# A minibinder against a DUF2283 domain-containing protein

A lone tyrosine is the only aromatic residue at this binding site, a stretch of strands and loops where aliphatic side chains lie among charged and polar ones. The target is a DUF2283 domain-containing protein from Methanobacteriaceae, and the binder is a helical protein of 80 residues. All structures here were computed, so every effect on binding is a prediction rather than a measurement.

Target sequence: MVQLIKRYEDDIDLLYLKVDKDYQIVRTIDAGDVILDFDKDNKLVAVELLQASKILNISSDILKEDFDVKVKVRSERSDVIADASFSFIIDGKDVARHVHAKTTVPDISISNQNLKLIEKT

Starting binder: MTLSEMFDEALENADPGQKEHIKKLGIKLIRNAKENGEFKSEEAMKEFVEKFKEKLSELLSKGDFTVEDVIDVFVEVLKQ

Computed backbone of the complex, before any changes:
Amino acid sequence: MVQLIKRYEDDIDLLYLKVDKDYQIVRTIDAGDVILDFDKDNKLVAVELLQASKILNISSDILKEDFDVKVKVRSERSDVIADASFSFIIDGKDVARHVHAKTTVPDISISNQNLKLIEKT
Amino acid sequence: MTLSEMFDEALENADPGQKEHIKKLGIKLIRNAKENGEFKSEEAMKEFVEKFKEKLSELLSKGDFTVEDVIDVFVEVLKQ
């Protein structure tokens, strides 16, 4: 499972996730509030979640803290499908959130890929 | 001129993958800023777009840059 790192920019409510290695983006897929960036081998290398606090219904203060994310991406027929499962700690309790993104991209084949951000101890 | 056409013009000589990425992210960031009331007028938004375009051109002239550099430029110009 590929390791992610994050940057949250609260001034613009942008959550940016990227792989923990050097990469070059050659294709970007717009799936609404989620933007998916791929390298030359169709491997996911970055995700931009716009309006992150609103989409997740989680305060921006929590998004500046540590949390876990598991990202899955694949293609089915002409659809690119991304699922992100978030786990936050709020007042000592686990709080889960999920983002589902799907968009049509003709002539694309993306194998099943799993990426993770692990920040919670 | 649409935001899409403005970015196409500004990024004409950029690497295709970078152009597509910057354009898609930049348009959404500008639209979100407008919806959140960050621009007092259409003229203020156009002025922001021109400044952002100029800063992007500076990034492109330096060669390698990251998504984080684009985000930094956007926030910098927004705070002006």

Initially, the binder's second helix lay against target residues including I25, T28, I35 and L50, while its fourth helix covered the tyrosine, Y16, and nearby R7 and L14. Each design was made from, and compared with, the best sequence so far, called the parent sequence.

## L to K at position 25, L to I at position 29, K to P at position 79

These changes were predicted to hinder binding severely, and no reliable pose emerged. Binder L25 had packed against target I35 and E48, L29 against target I12 and L50, and K79 had formed a salt bridge with target D11. Putting a charge beside I35 or losing the salt bridge could each have been costly.

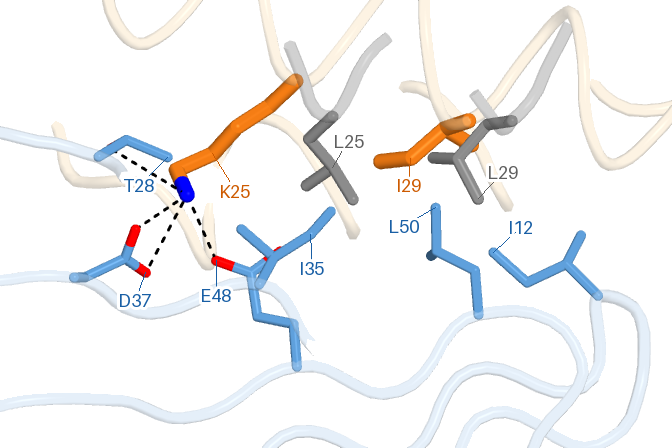
L to K at position 25 and L to I at position 29 near target I12, I35, E48 and L50, with old side chains gray, new ones orange and target residues blue. Here and below, any dashes link polar atoms that lie close in one sampled model; the text follows the consensus of the predictions, so the two can differ.

## K to P at position 24, E to D at position 68, I to M at position 71, D to N at position 72

This design's estimated affinity was far below the parent sequence's, and its placement was uncertain. Binder K24 had hydrogen-bonded to the backbone of target T28, and I71 had nestled among target R7, E9, L14 and Y16. Binder E68 and D72 had paired with target K18 and R7, respectively. Proline disrupts helices and asparagine cannot form a salt bridge, but neither change was tested alone.

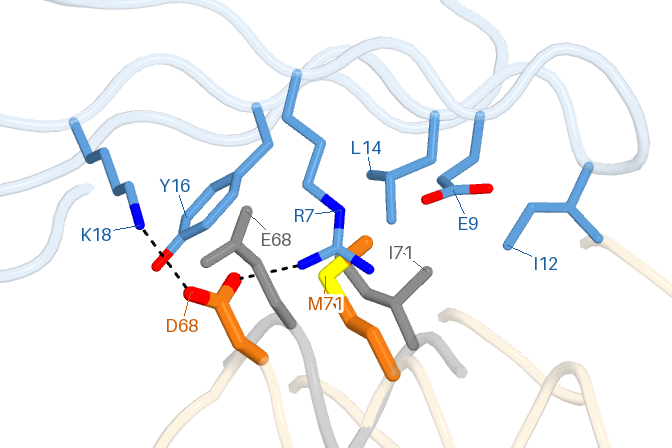
I to M at position 71 and E to D at position 68, with target R7, L14, Y16 and K18.

## L to A at position 25

This change probably left the binder holding the target much less tightly, with no dependable pose. Alanine's methyl group cannot reach as far as the leucine that had met target I35 and E48. As nothing else changed, the result suggested that this position needed nonpolar bulk.

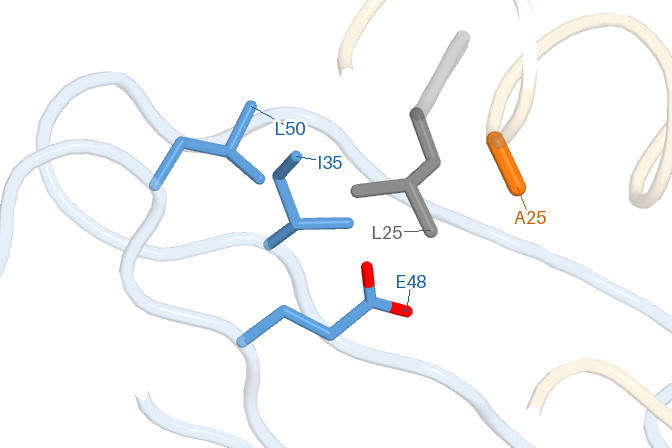
L to A at position 25, with target I35, E48 and L50.

## L to Y at position 29, F to L at position 74, K to E at position 79

Following these changes, predicted binding was reduced, and the complex could not be modeled with confidence. Binder L29 and F74 had both touched target I12, so their replacements reshaped its nonpolar surroundings. Glutamate at position 79 may also have turned attraction to target D11 into repulsion.

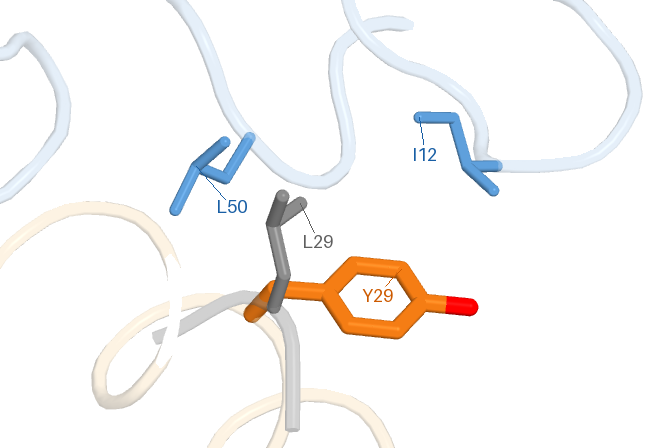
L to Y at position 29, with target I12 and L50.

## G to V at position 17, H to N at position 21, N to F at position 32

Together, these changes were a major setback for predicted binding and gave no trustworthy pose. Binder G17 had grazed target I25 and V26, and N32 had rested on target Q51. Binder H21 had packed on target I25 and T28 while hydrogen-bonding to E48, a double role that the smaller asparagine may have filled poorly.

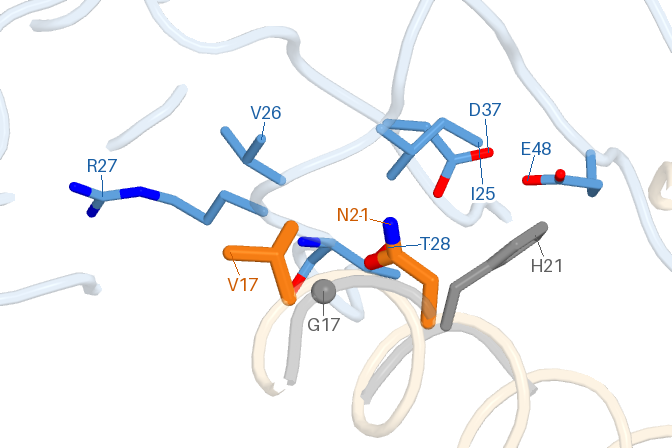
H to N at position 21 and G to V at position 17, overlaid on the earlier pose, with target I25, V26, T28 and E48.

## D to Y at position 15, E to N at position 68, F to Y at position 74

With these changes, binding was expected to weaken sharply, and the pose was unresolved. Binder D15, in a loop, had made no steady contact. Asparagine at position 68 removed the charge that had paired with target K18, while tyrosine at position 74 added a hydroxyl to a ring that had packed on nonpolar target I12. Either might have contributed.

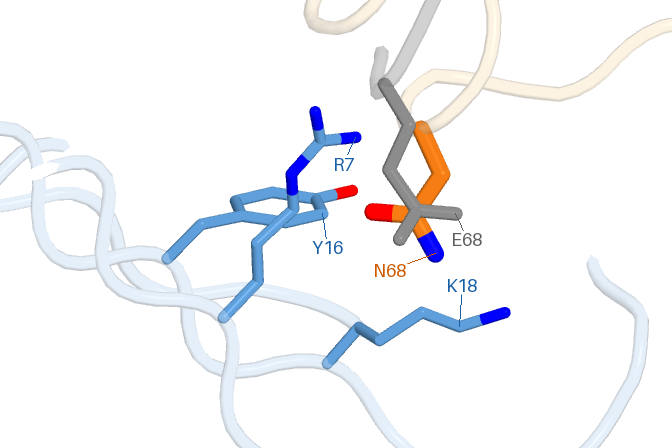
E to N at position 68, with target R7, Y16 and K18.

## D to N at position 15, E to S at position 20, V to F at position 75

In the models, these changes greatly hindered binding and left the binder without a convincing placement. Binder D15 had no lasting contact, and E20 only brushed target R27 and T28. Binder V75 had sat against target E9 and I12, where a phenyl ring may have been too bulky.

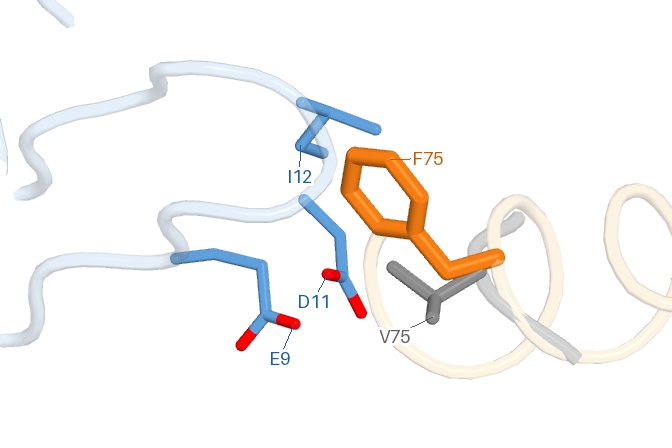
V to F at position 75, overlaid on the earlier pose, with target E9, D11 and I12.

## N to Q at position 36

This design's estimated affinity was lower than the parent sequence's, with no reliable pose. Binder N36 had hydrogen-bonded to target K54. Glutamine carries the same amide one carbon farther out, which may have suited that bond less well.

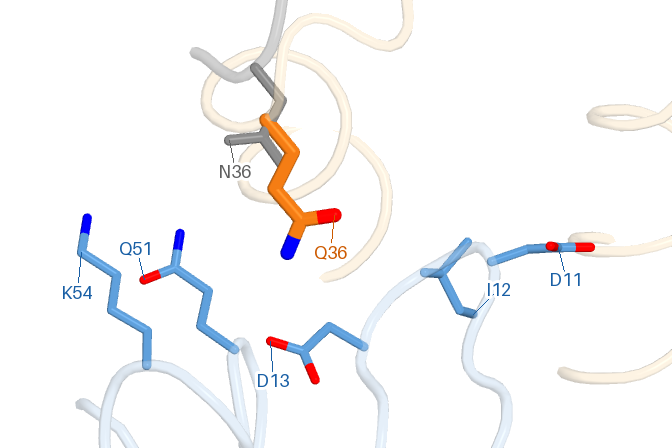
N to Q at position 36, with target D11, Q51 and K54.

## K to L at position 24, N to K at position 36, E to D at position 68

These changes probably tightened binding, and the design became the parent sequence. Binder L24 gave up lysine's contacts with target T28 to pack on D30 and I35, the latter a natural partner for leucine. Binder K36 hydrogen-bonded to the backbone of target D11 instead of to K54.

Binder D68 kept glutamate's salt bridge to target K18 and its packing on Y16. It added a salt bridge and a backbone hydrogen bond to R7, plus a hydrogen bond to Y16. Aspartate here had earlier appeared in a much weaker prediction with different companions, a reminder that a combined result cannot be assigned to one change.

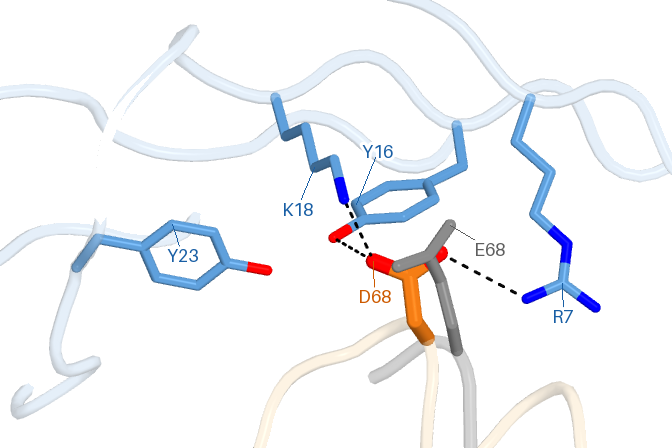
E to D at position 68, with target R7, Y16 and K18.

## E to P at position 20, K to M at position 36, K to Q at position 79

After these changes, computed binding was greatly reduced. Binder M36 packed on target I12 and D13 but lost the hydrogen bond to D11, and neutral Q79 gave up the salt bridge to that same aspartate. Proline at position 20 made no steady contact and may have distorted the second helix, where L25 and L29 lost touch with target I35 and I12, respectively.

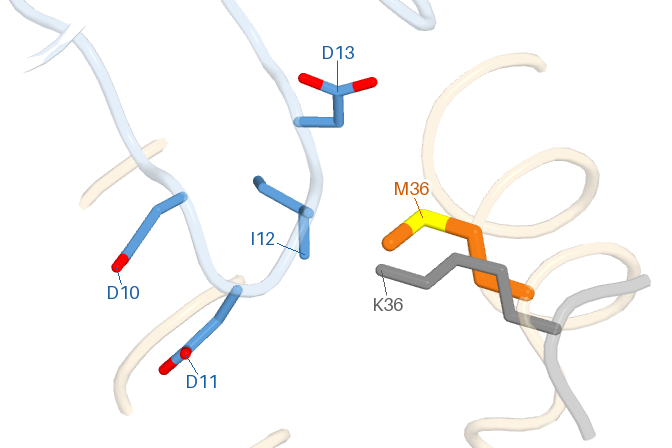
K to M at position 36, with target D11, I12 and D13.

## V to T at position 67

This change was a large improvement for predicted binding and was carried forward. Binder V67 had packed on target Y16 and E48, with a backbone hydrogen bond to Y23, whereas T67 kept only the Y16 contact. Elsewhere, binder H21 and V75 gained packing on target D37 and E9, respectively, and D68 lost its hydrogen bond to Y16. Threonine swaps a methyl for a hydroxyl, perhaps suiting these partly polar surroundings, but the contacts did not explain so large a gain.

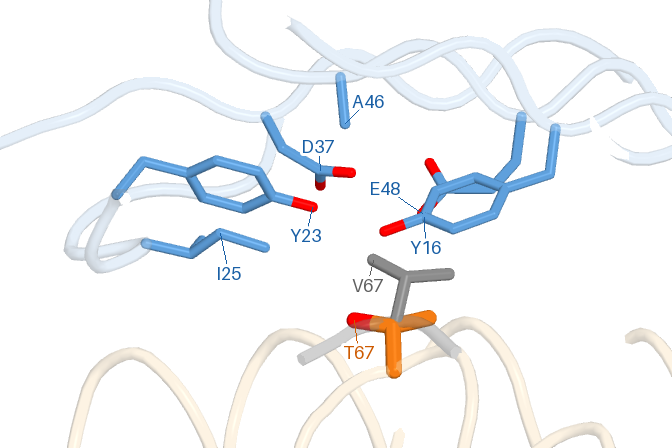
V to T at position 67, with target Y16, Y23 and E48.

## V to I at position 73

With this change, binding was expected to stay about the same, and the parent sequence was kept. Neither side chain touched the target steadily, so the added carbon had little apparent bearing on the interface.

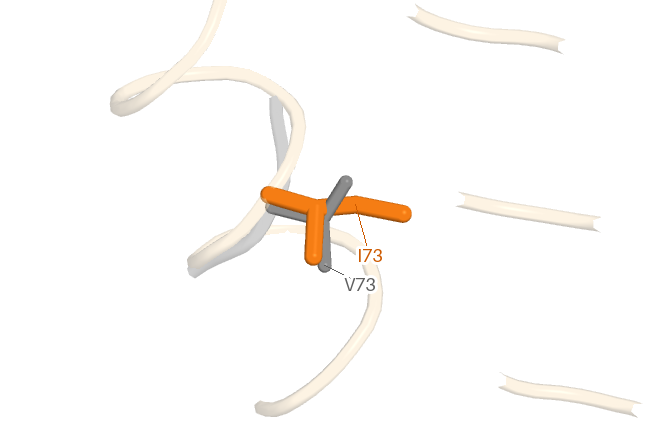
V to I at position 73, with no target residue close enough to be drawn.

## E to W at position 20, I to V at position 71, V to H at position 75

These changes were predicted to hinder binding badly, and no credible pose was found. Binder E20 had only skimmed target V26, R27 and T28. Shortening I71 may have loosened its fit against target R7, L14 and Y16, while histidine put a larger, polar ring where V75 had met target E9.

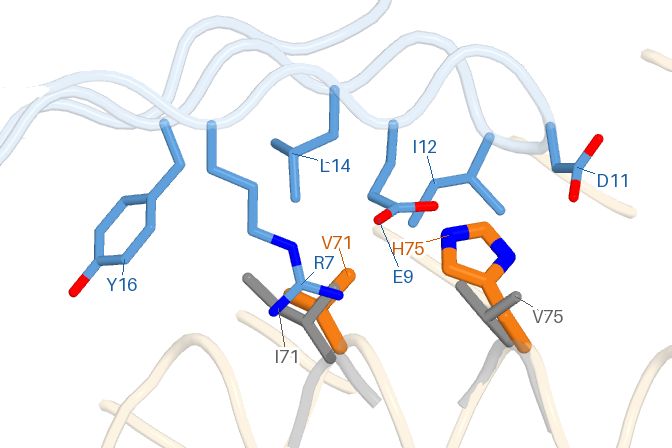
I to V at position 71 and V to H at position 75, overlaid on the earlier pose, with target R7, E9, L14 and Y16.

## G to E at position 17, Q to K at position 18, E to F at position 20, D to E at position 68

This design's estimated affinity fell far short of the parent sequence's. Binder E17 and F20 packed on target V26 and T28, respectively, while binder K18 lost glutamine's faint contact with target I25. Binder E68 retained the salt bridges to target R7 and K18 but not the backbone hydrogen bond to R7, and binder H21 stopped packing on target D37. Those losses may have mattered, though they hardly accounted for the size of the drop.

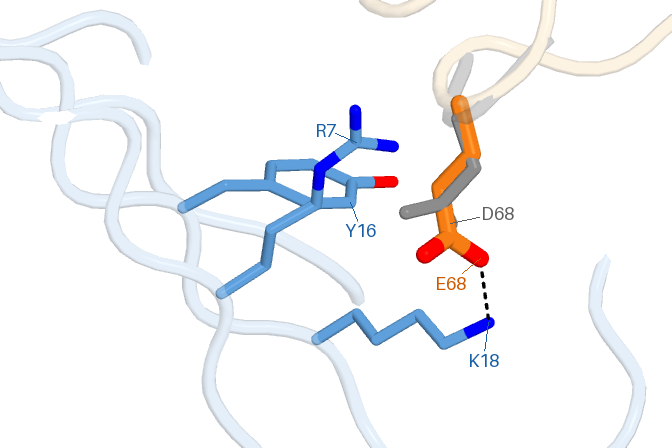
D to E at position 68, with target R7, Y16 and K18.

## Q to M at position 18, A to L at position 33, L to V at position 60, D to Q at position 69

These changes probably strengthened binding, and all entered the parent sequence. Binder M18 packed on target I25, which glutamine had only grazed, and L33 reached target I12, which alanine had not. Positions 60 and 69 made no steady target contact before or after. Added nonpolar packing was the plausible cause, although no change was isolated.

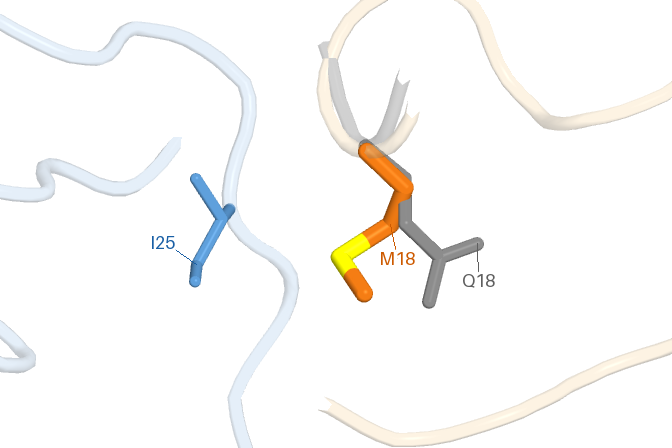
Q to M at position 18, with target I25.

## G to W at position 17, T to F at position 67, D to L at position 68

Following these changes, modeled binding was reduced. Binder W17 packed on target I25 and V26, but M18 lost its hold on I25. Binder F67 and L68 both still touched target Y16, while I71 lost contact with target R7 and Y16. Leucine could not maintain the salt bridges to target R7 and K18, and the new packing apparently did not compensate.

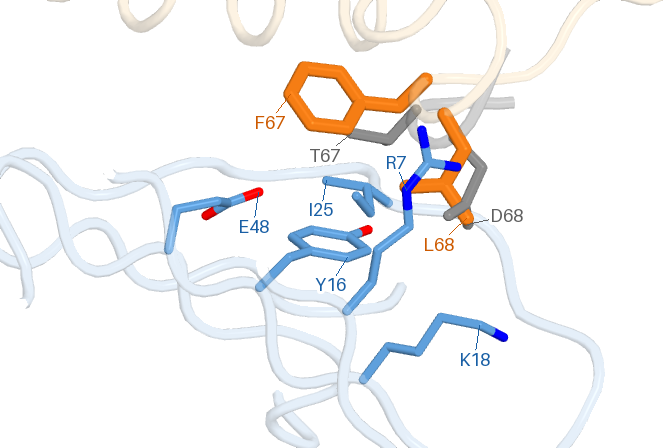
D to L at position 68 and T to F at position 67, with target R7, Y16 and K18.

## L to V at position 29

This change was roughly neutral for predicted binding and was not retained. The shorter valine kept target I12 but no longer reached L50. Binder L25 gained contact with target L14, and binder K79 lost its salt bridge to target D11, so neither lost contact seemed indispensable here.

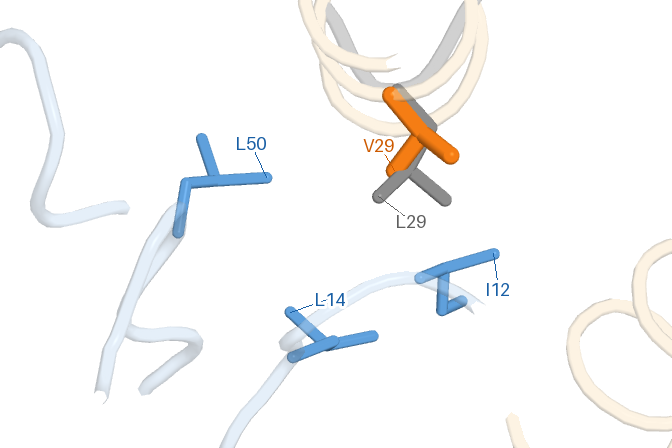
L to V at position 29, with target I12, L14 and L50.

## What the predictions favor

The best design was the one that introduced M18, L33, V60 and Q69, having inherited L24, K36, T67 and D68. It had a confidently modeled interface and was predicted to bind far better than the starting binder.

Final binder: MTLSEMFDEALENADPGMKEHIKLLGIKLIRNLKEKGEFKSEEAMKEFVEKFKEKLSELVSKGDFTTDQVIDVFVEVLKQ

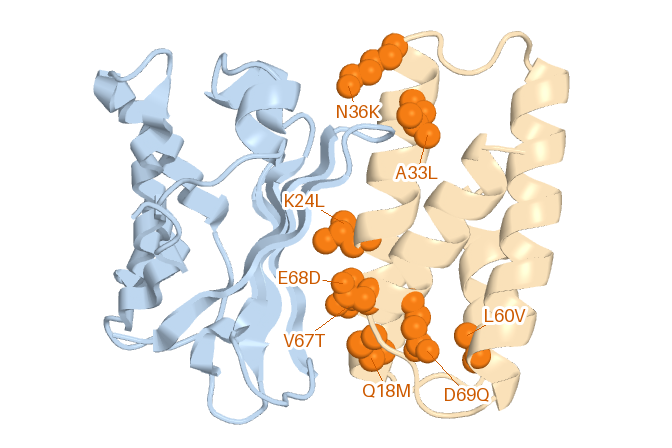
The final complex, with the target pale blue, the binder pale orange and side chains that differ from the start as orange spheres.

On the binder's second helix, the predictions favored nonpolar side chains against the target's isoleucines: M18 on I25, L24 and L25 on I35, and L29 and L33 on I12. Position 25 needed more than alanine, whereas position 29 tolerated valine. Binder H21 and K28, present throughout, supplied polar partners for target D37 and D30.

On the fourth helix, they favored T67, D68 and I71 around target Y16, with threonine the only gain traced to a single change. Acidic binder residues at positions 68 and 72 complemented target R7 and K18, while binder F74, V75 and K79 met target I12, E9 and D11, respectively.

Changes to avoid were alanine at binder position 25 and, at least in the starting context, glutamine at position 36. Helical prolines, neutral residues at position 68 and rings at position 75 also accompanied weaker predicted binding, though always alongside other changes.